User: The target is an HPt domain-containing protein from Polaromonas, and the binder is an 80-residue minibinder.

Target sequence: MSTQQQLFQQFLDEQRREYGRSLPGKLGQIEAQWRLAAAVPSAAEPLAQLERLAHTLAGTAGTLGYMATGHAAKALELLLQEAAQAGAGGPGLHAEIERAICCLQDSLPDAAVVPPGAPTQTPDNSPDNPKAAT

Starting design: GTYTARVYSSDNDDLDVELVVERIDDDTLEISSSDDSDLENVTIRQKKIENGTLFALATFDIRSDDSRYFGVAAFYYDDN

This is the structural model for those sequences.
């Protein structure tokens, strides 16, 4: 591994750690957006914004090695897509969304625990999968 | 330069897309697909090292065949 590749790995590790530290804030954004959506059930915009937040979180967290968070965010995303199709959804879907947000909260890494800086394997794919490259 | 990236979907298999990465100025990269209309919500995290090379981690959405994909690309770009 060249010196520049070593520096690049360090950069990726730093980005992964910074992303992990940002997760409580991202959950806070999700919770705030859900509060807006629940307060005005007929408004489609807060629900659409929440779905986008969940989508980005699921993809980014999973790719950067926060698998539990990624899975929980994906479950939330799918429920929000269902709610958007049903026009804000009914009381049952509302409850499922709240449970999914609680699961997402429980899935966040412990603030005192930082994930490992590098993967246990070196990826041989040149496609840029940061999880595999860390 | 031109790079191949693997992108991911909630409902479909991964696919490869061709990205065009250009250095607009000393501190700025621009990223697009080969047909520019496909990338949305682009975020680039970057760091310039001592020799002028930019390290970058980009996240983006891309739409293909009525599906929305999430992509992550990590690359570096020389001064040259």
């Amino acid at each position: 591994m060249s010196t520049q590749q070593q520096l690049f790995q360090q950069f990726l590790d730093e980005q992964r750690r910074e992303y992990g530290r940002s997760l409580p804030g991202k959950l806070g954004q999700i919770e705030a957006q859900w509060r807006l959506a629940a307060a005005v059930p007929s408004a489609a915009e807060p629900l659409a914004q929440l779905e986008r937040l969940a989508h980005t979180l699921a993809g980014t967290a999973g790719t950067l090695g926060y698998m539990a968070t990624g899975h929980a965010a994906k479950a939330l995303e799918l429920l929000l897509q269902e709610a958007a199709q049903a026009g804000a959804g009914g009381p049952g879907l509302h409850a499922e969304i709240e449970r999914a947000i609680c699961c997402l909260q429980d899935s966040l890494p412990d603030a005192a625990v930082v994930p490992p800086g590098a993967p246990t394997q070196t990826p041989d794919n040149s496609p840029d999968n940061p999880k595999a490259a860390t | 330069g031109t790079y191949t990236a693997r992108v991911y979907s909630s409902d479909n298999d991964d696919l490869d897309v061709e990205l065009v990465v250009e250095r607009i100025d000393d501190d700025t990269l621009e990223i697009s697909s080969s047909d520019d209309s496909d990338l949305e919500n682009v975020t680039i995290r970057q760091k310039k090292i001592e020799n002028g090379t930019l390290f970058a981690l980009a996240t983006f959405d891309i739409r293909s065949d009525d599906s929305r994909y999430f992509g992550v690309a990590a690359f570096y770009y020389d001064d040259n």

Where is the site?

Model: It is a helical surface of the target, taking in the stretch from Q4 to Y19, the stretch from E51 to L64, and the area around E77. Every structure and binding effect described here comes from computation, not measurement. Each mutant is compared with the template, meaning the best design so far.

User: Binder R68, on strand 7, forms salt bridges with target E51 and E77 and rests against H55. Is R68T harmful or helpful?

Model: Neither, the prediction suggests, so the template stays. Threonine makes no steady target contact, but the binder shifts and its I49 meets target Q4, which may offset the lost charge pairs.

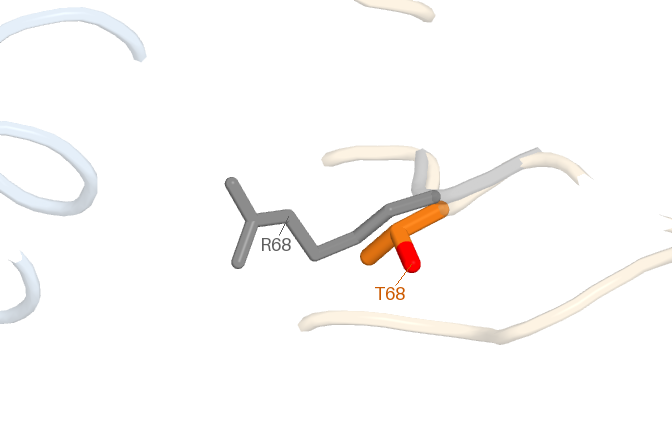
R68T, with the old binder laid onto the new pose, the old side chain gray and the new one orange; target residues, blue in close-ups, are too distant to appear. Here and below, any dashes link polar atoms that lie close in one sampled model; the text counts only contacts that most of the models share.

User: Binder F70, on strand 7, lies over target G59 and T60. Should F70Q be considered a downgrade?

Model: No, it is predicted to be essentially a lateral move, and is not kept. Glutamine still covers G59 and hydrogen-bonds to T60. That bond may compensate for a shift that separates binder D61 from target H55 and binder R68 from target E51.

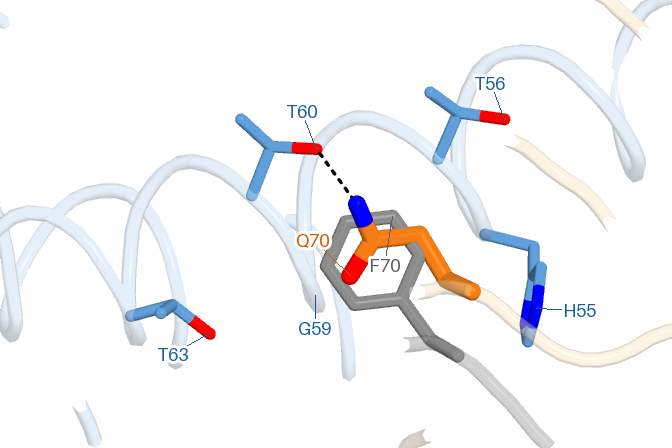
F70Q beside target H55, T56, G59, T60 and T63.

User: Binder R6, on strand 1, has no steady contact, while F55, on strand 6, sits against target Q4, L7, F8 and F11. Is binding diminished in R6E/F55I?

Model: Yes, predicted binding is diminished. Binder E6 makes no steady contact, and I55 reaches only target F8 and F11, although binder I49 picks up L7. Isoleucine probably covers this greasy patch less well than a ring, but the charge reversal could also contribute.

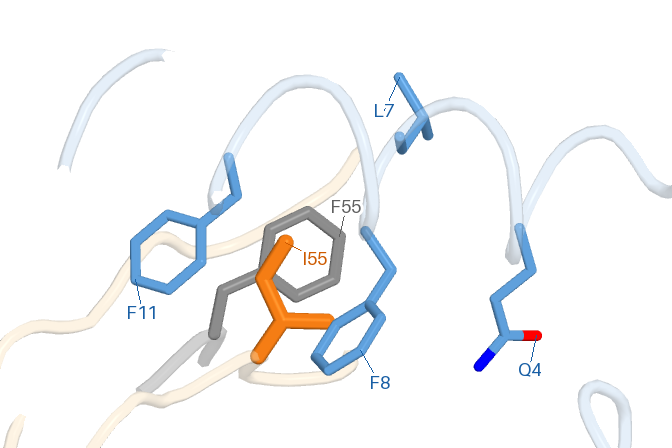
F55I beside target Q4, L7, F8 and F11.

User: Binder T4, on strand 1, just grazes target P127. Would T4I be a stronger or a weaker candidate?

Model: Neither; it seems equivalent in the prediction and is set aside. Isoleucine finds no steady partner on the target. The pose shifts and binder T53 hydrogen-bonds to target Q4, with no evident net benefit.

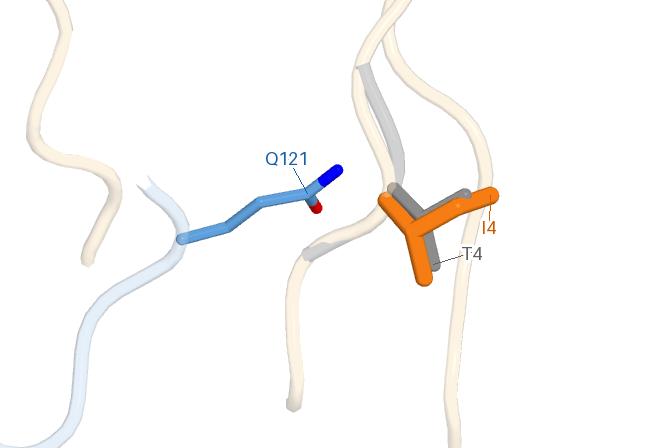
T4I near target Q121, with the old binder laid onto the new pose.

User: Binder Y3 and A5, on strand 1, have no lasting contact with the target. Is Y3Q/A5G harmful or helpful?

Model: Helpful, by the prediction, and this mutant becomes the template. Neither new residue engages the target, but the binder resettles. Its Q46 replaces R45 against target Q15, and its K48 replaces K47 against target F11 while forming a salt bridge with E14. Binder F55 loses target Q4. The benefit is probably indirect, and cannot be assigned to either edit alone.

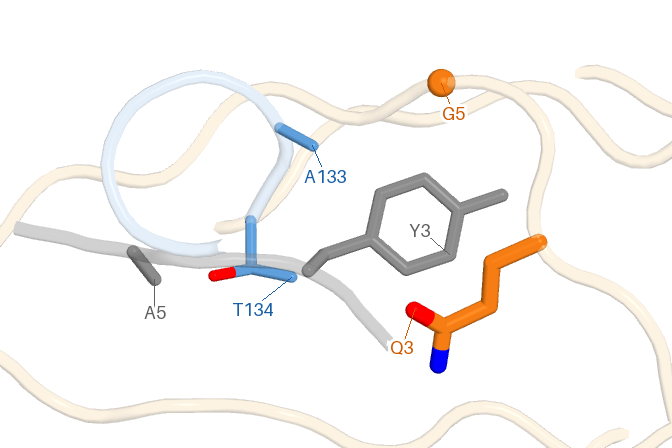
Y3Q/A5G near target A133 and T134, with the old binder laid onto the new pose.

User: In this template, binder T53 on strand 6 and D78 in a loop both hydrogen-bond to target Q4. Is T53F/D78N a downgrade?

Model: Yes, a predicted downgrade. Binder F53 leans on Q4, but its ring cannot replace the hydroxyl's hydrogen bond, and N78 has no steady contact. Losing both polar links is a plausible cause, though their shares are unknown.

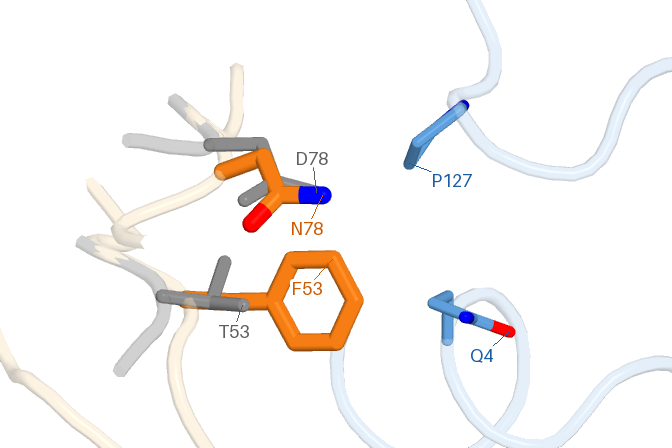
T53F/D78N beside target Q4 and P127.

User: Binder R68 now pairs with target E51 and touches H55, while Y76, also on strand 7, lies against target Q4 and F8. Does R68I/Y76V diminish binding?

Model: Yes, computed binding is greatly diminished. Binder I68 loses the arginine's contacts. V76 still touches Q4 and F8, but binder T53 and D78 lose their hydrogen bonds to Q4. Since R68T is tolerated, suspicion falls on the smaller side chain at 76, although that comparison involves a different template and replacement.

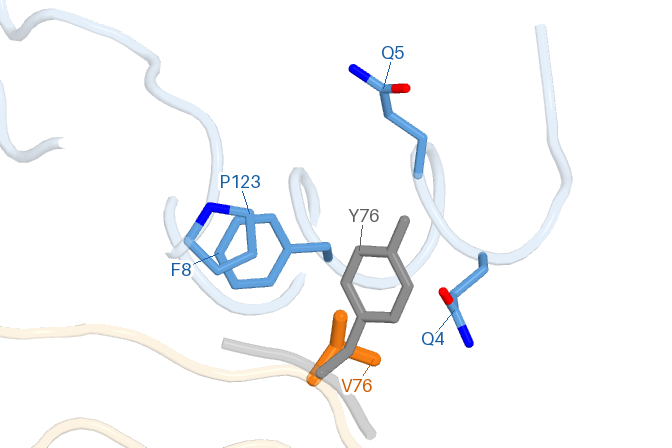
Y76V beside target Q4, Q5, F8 and P123.

User: Binder A56, on strand 6, brushes target F11, and binder F70 now spans target H55, T56, G59 and T60. Would A56F/F70N be stronger or weaker?

Model: Neither; its modelled binding seems equivalent, so the template stands. Binder F56 only skims target F8 and F11, while N70 covers G59 and hydrogen-bonds to T60, including its backbone. Binder R45 and K47 take back target Q15 and F11, the E14 salt bridge goes, and binder Y8 meets target P119. As with glutamine, an amide at 70 may make up for lost ring packing.

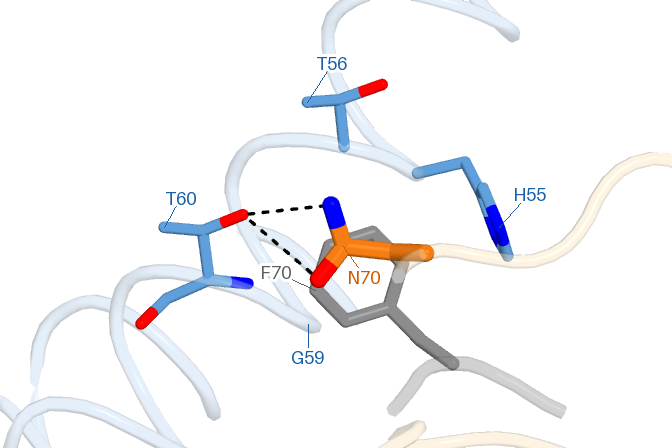
F70N beside target H55, T56, G59 and T60.

User: Binder D16, on strand 2, has no steady target partner. Does D16N harm or help?

Model: Neither, as far as the prediction shows, and it is not carried forward. Asparagine also lacks a partner, so this charge appears to matter little.

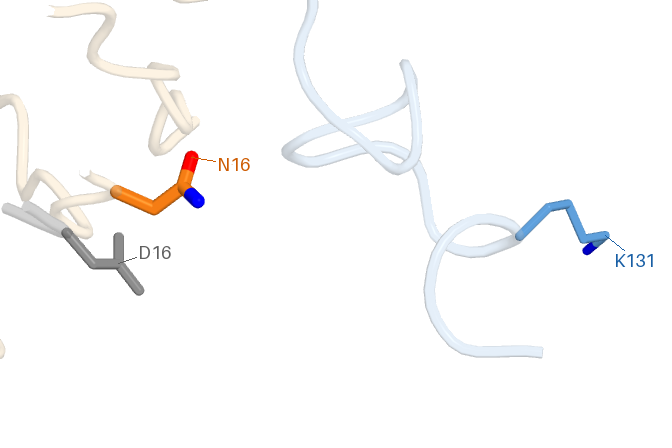
D16N near target K131.

User: On strand 1, binder G5 makes no steady contact and R6 now rests on target P130. Should G5F/R6H count as a downgrade?

Model: Yes, it is computed to be one. Binder F5 lies against target P130 and A132, while H6 hardly reaches A132. These belong to the target's proline-rich tail, which is probably flexible and may reward packing poorly. Either edit could be responsible.

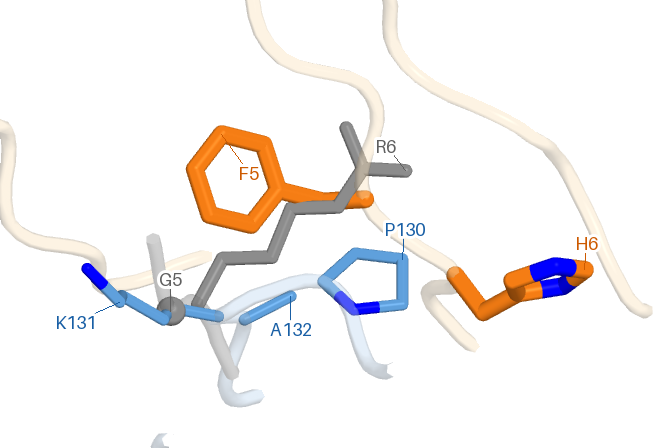
G5F/R6H near target P130, K131 and A132, with the old binder laid onto the new pose.

User: Binder Y76 sits against target Q4 and F8. Is binding diminished in Y76E?

Model: Yes, predicted binding falls sharply. The binder can no longer be placed reliably, so its new contacts are unknown. A likely reason is that glutamate puts a charge beside the nonpolar ring of target F8, where tyrosine offers a broad aromatic face.

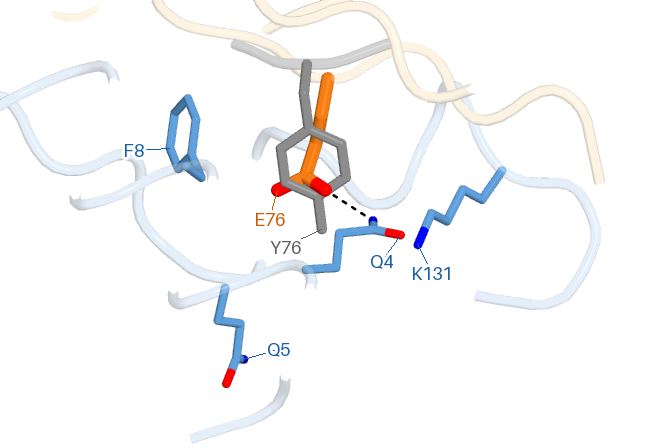
Y76E with target Q4, Q5, F8 and K131.

User: Binder L57, on strand 6, touches target F11 and Q15. Would L57I make a stronger or a weaker candidate?

Model: Weaker, it seems from the prediction. Isoleucine touches the same residues, so the contacts do not explain the loss. Branching nearer the backbone may make the fit less snug.

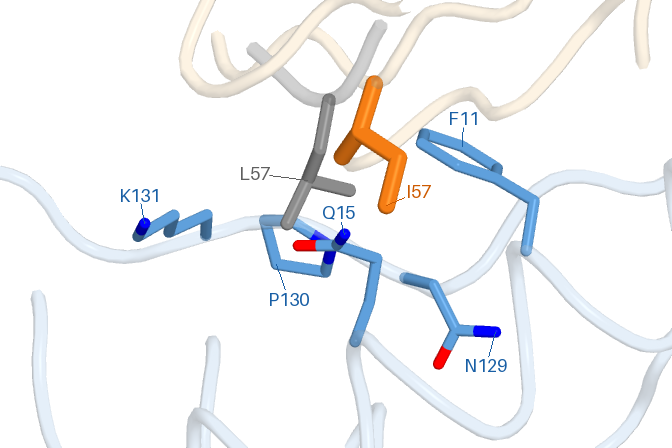
L57I beside target F11, Q15, N129, P130 and K131.

User: Binder R6 leans on target P130. Is R6K harmful or helpful?

Model: Apparently neither, as modelled, and arginine stays. Lysine keeps the positive charge and touches target P123 instead, suggesting that one tail contact serves about as well as another.

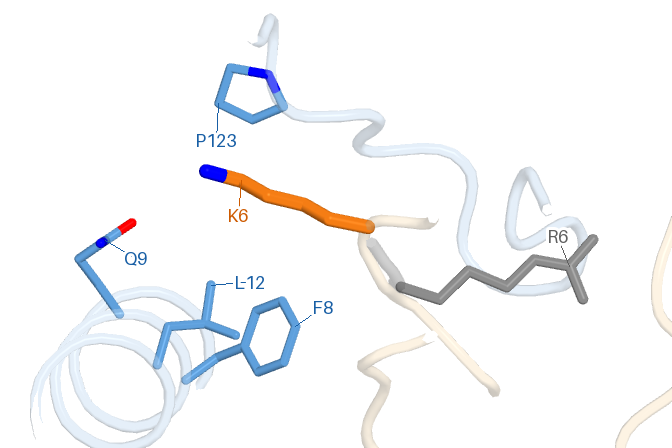
R6K near target F8, Q9, L12 and P123, with the old binder laid onto the new pose.

User: Binder L19, on strand 2, has no regular contact with the target. Is L19H a downgrade from the template?

Model: Yes, a downgrade is predicted. Histidine makes no steady contact either, so interface contacts offer no explanation. A more polar residue here might disturb the binder's own packing.

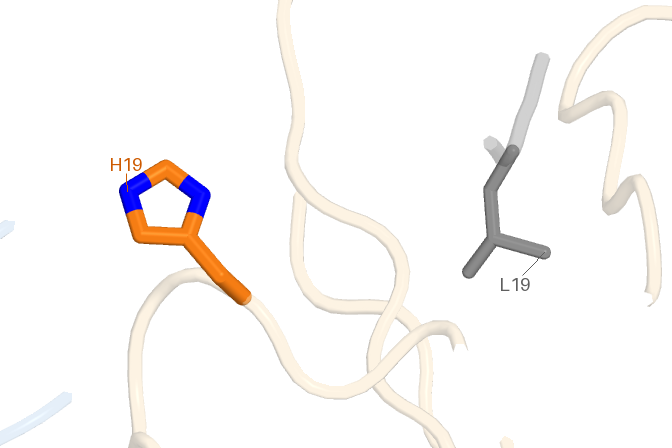
L19H, with the old binder laid onto the new pose and no target residue near enough to draw.

User: Binder V72, on strand 7, rests against target T63. Does V72H diminish binding?

Model: No; predicted binding is greatly enhanced, and this mutant becomes the template. Histidine still rests on T63, but the pose adjusts. Binder N51 hydrogen-bonds to target Q4, binder F55 regains Q4, and binder K47 returns to target F11, while binder Q46 and K48 lose their contacts. A polar ring may suit the partly polar threonine and seat the sheet better, though no hydrogen bond from H72 to the target appears.

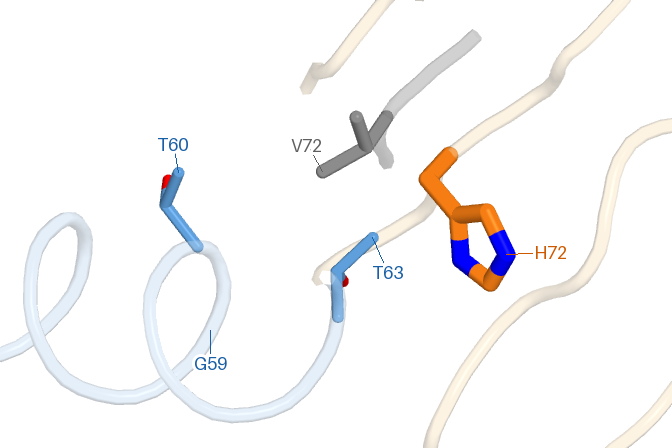
V72H beside target G59, T60 and T63.

User: In this template, binder F70 covers target G59 and T60. Would F70V be stronger or weaker?

Model: Much weaker, according to the prediction. Valine touches target H55 and G59 but leaves T60. Binder L57 loses target L64, and binder R68 loses its salt bridge to target E51 and its hydrogen bond to H55. Glycine leaves an open patch on the helix, and valine probably can neither cover it like a ring nor compensate by bonding to T60 like an amide.

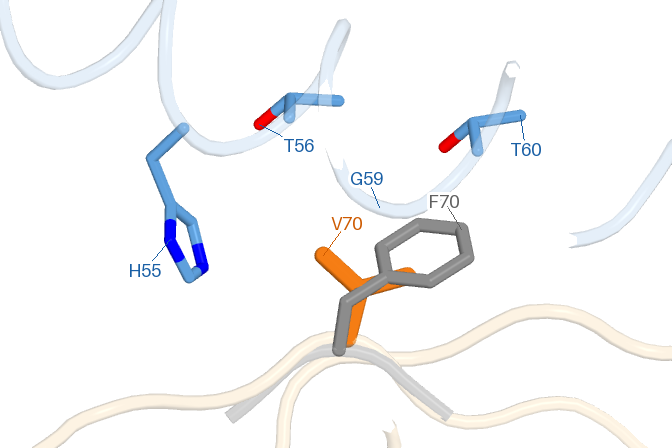
F70V beside target H55, T56, G59 and T60, with the old binder laid onto the new pose.

User: Binder N41 lies in a loop without steady target contact. Is N41D/F70V, which again replaces the ring over target G59 and T60, harmful or helpful?

Model: Harmful, the prediction indicates. Binder D41 finds no partner, and V70 brings the same contacts and losses as before, while binder R45 gains target Q15. The drop is milder than with F70V alone, so N41D may soften it indirectly, but neither edit is kept.

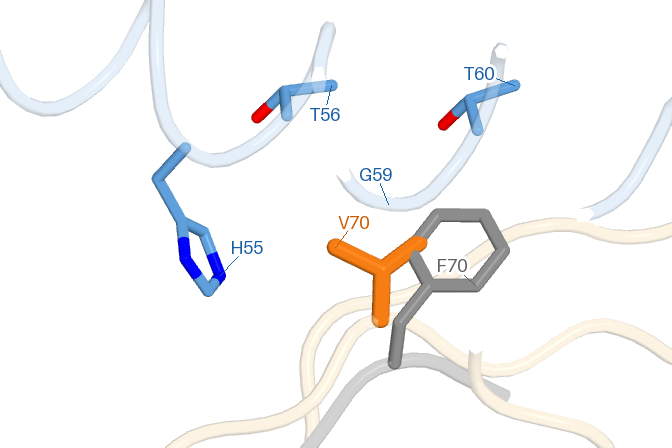
F70V in the N41D/F70V mutant, beside target H55, T56, G59 and T60, with the old binder laid onto the new pose.

User: Which design is best overall?

Model: The one carrying Y3Q/A5G/V72H. It is predicted to bind far better than the starting design, and its interface is modelled with confidence.

Final design: GTQTGRVYSSDNDDLDVELVVERIDDDTLEISSSDDSDLENVTIRQKKIENGTLFALATFDIRSDDSRYFGHAAFYYDDN

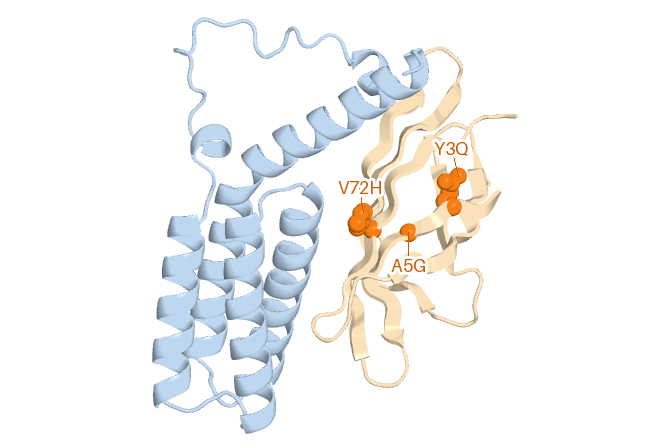
The whole final complex, with the target pale blue, the binder pale orange and the side chains that differ from the start as orange spheres.

User: What does this target want from a binder?

Model: The predictions favor a sheet that lays large, mostly nonpolar side chains against the target's first helix: an aromatic at binder 55 over target Q4, L7, F8 and F11, tyrosine at 76 against Q4 and F8, and leucine at 57 joining F11 and Q15 to the neighboring helix's L64. On that second helix, they favor histidine at binder 72 against target T63 and phenylalanine at 70 over G59 and T60, where amides that bond to T60 are tolerated on earlier templates.

Polar contacts surround this core. Binder K47 pairs with target E14, N51 with Q4, D61 with H55, and R68 with E51, E77 and H55, although R68 is replaceable in the starting design. Binder Q3 and G5 are favored as a pair, apparently through the pose.

The predictions argue against glutamate at binder 76, valine at 70, isoleucine at 57 and histidine at 19. Less certainly, because the edits come in pairs, they discourage shrinking the binder's rings at 55 and 76, giving up hydrogen bonds to target Q4, or adding bulk against the target's tail.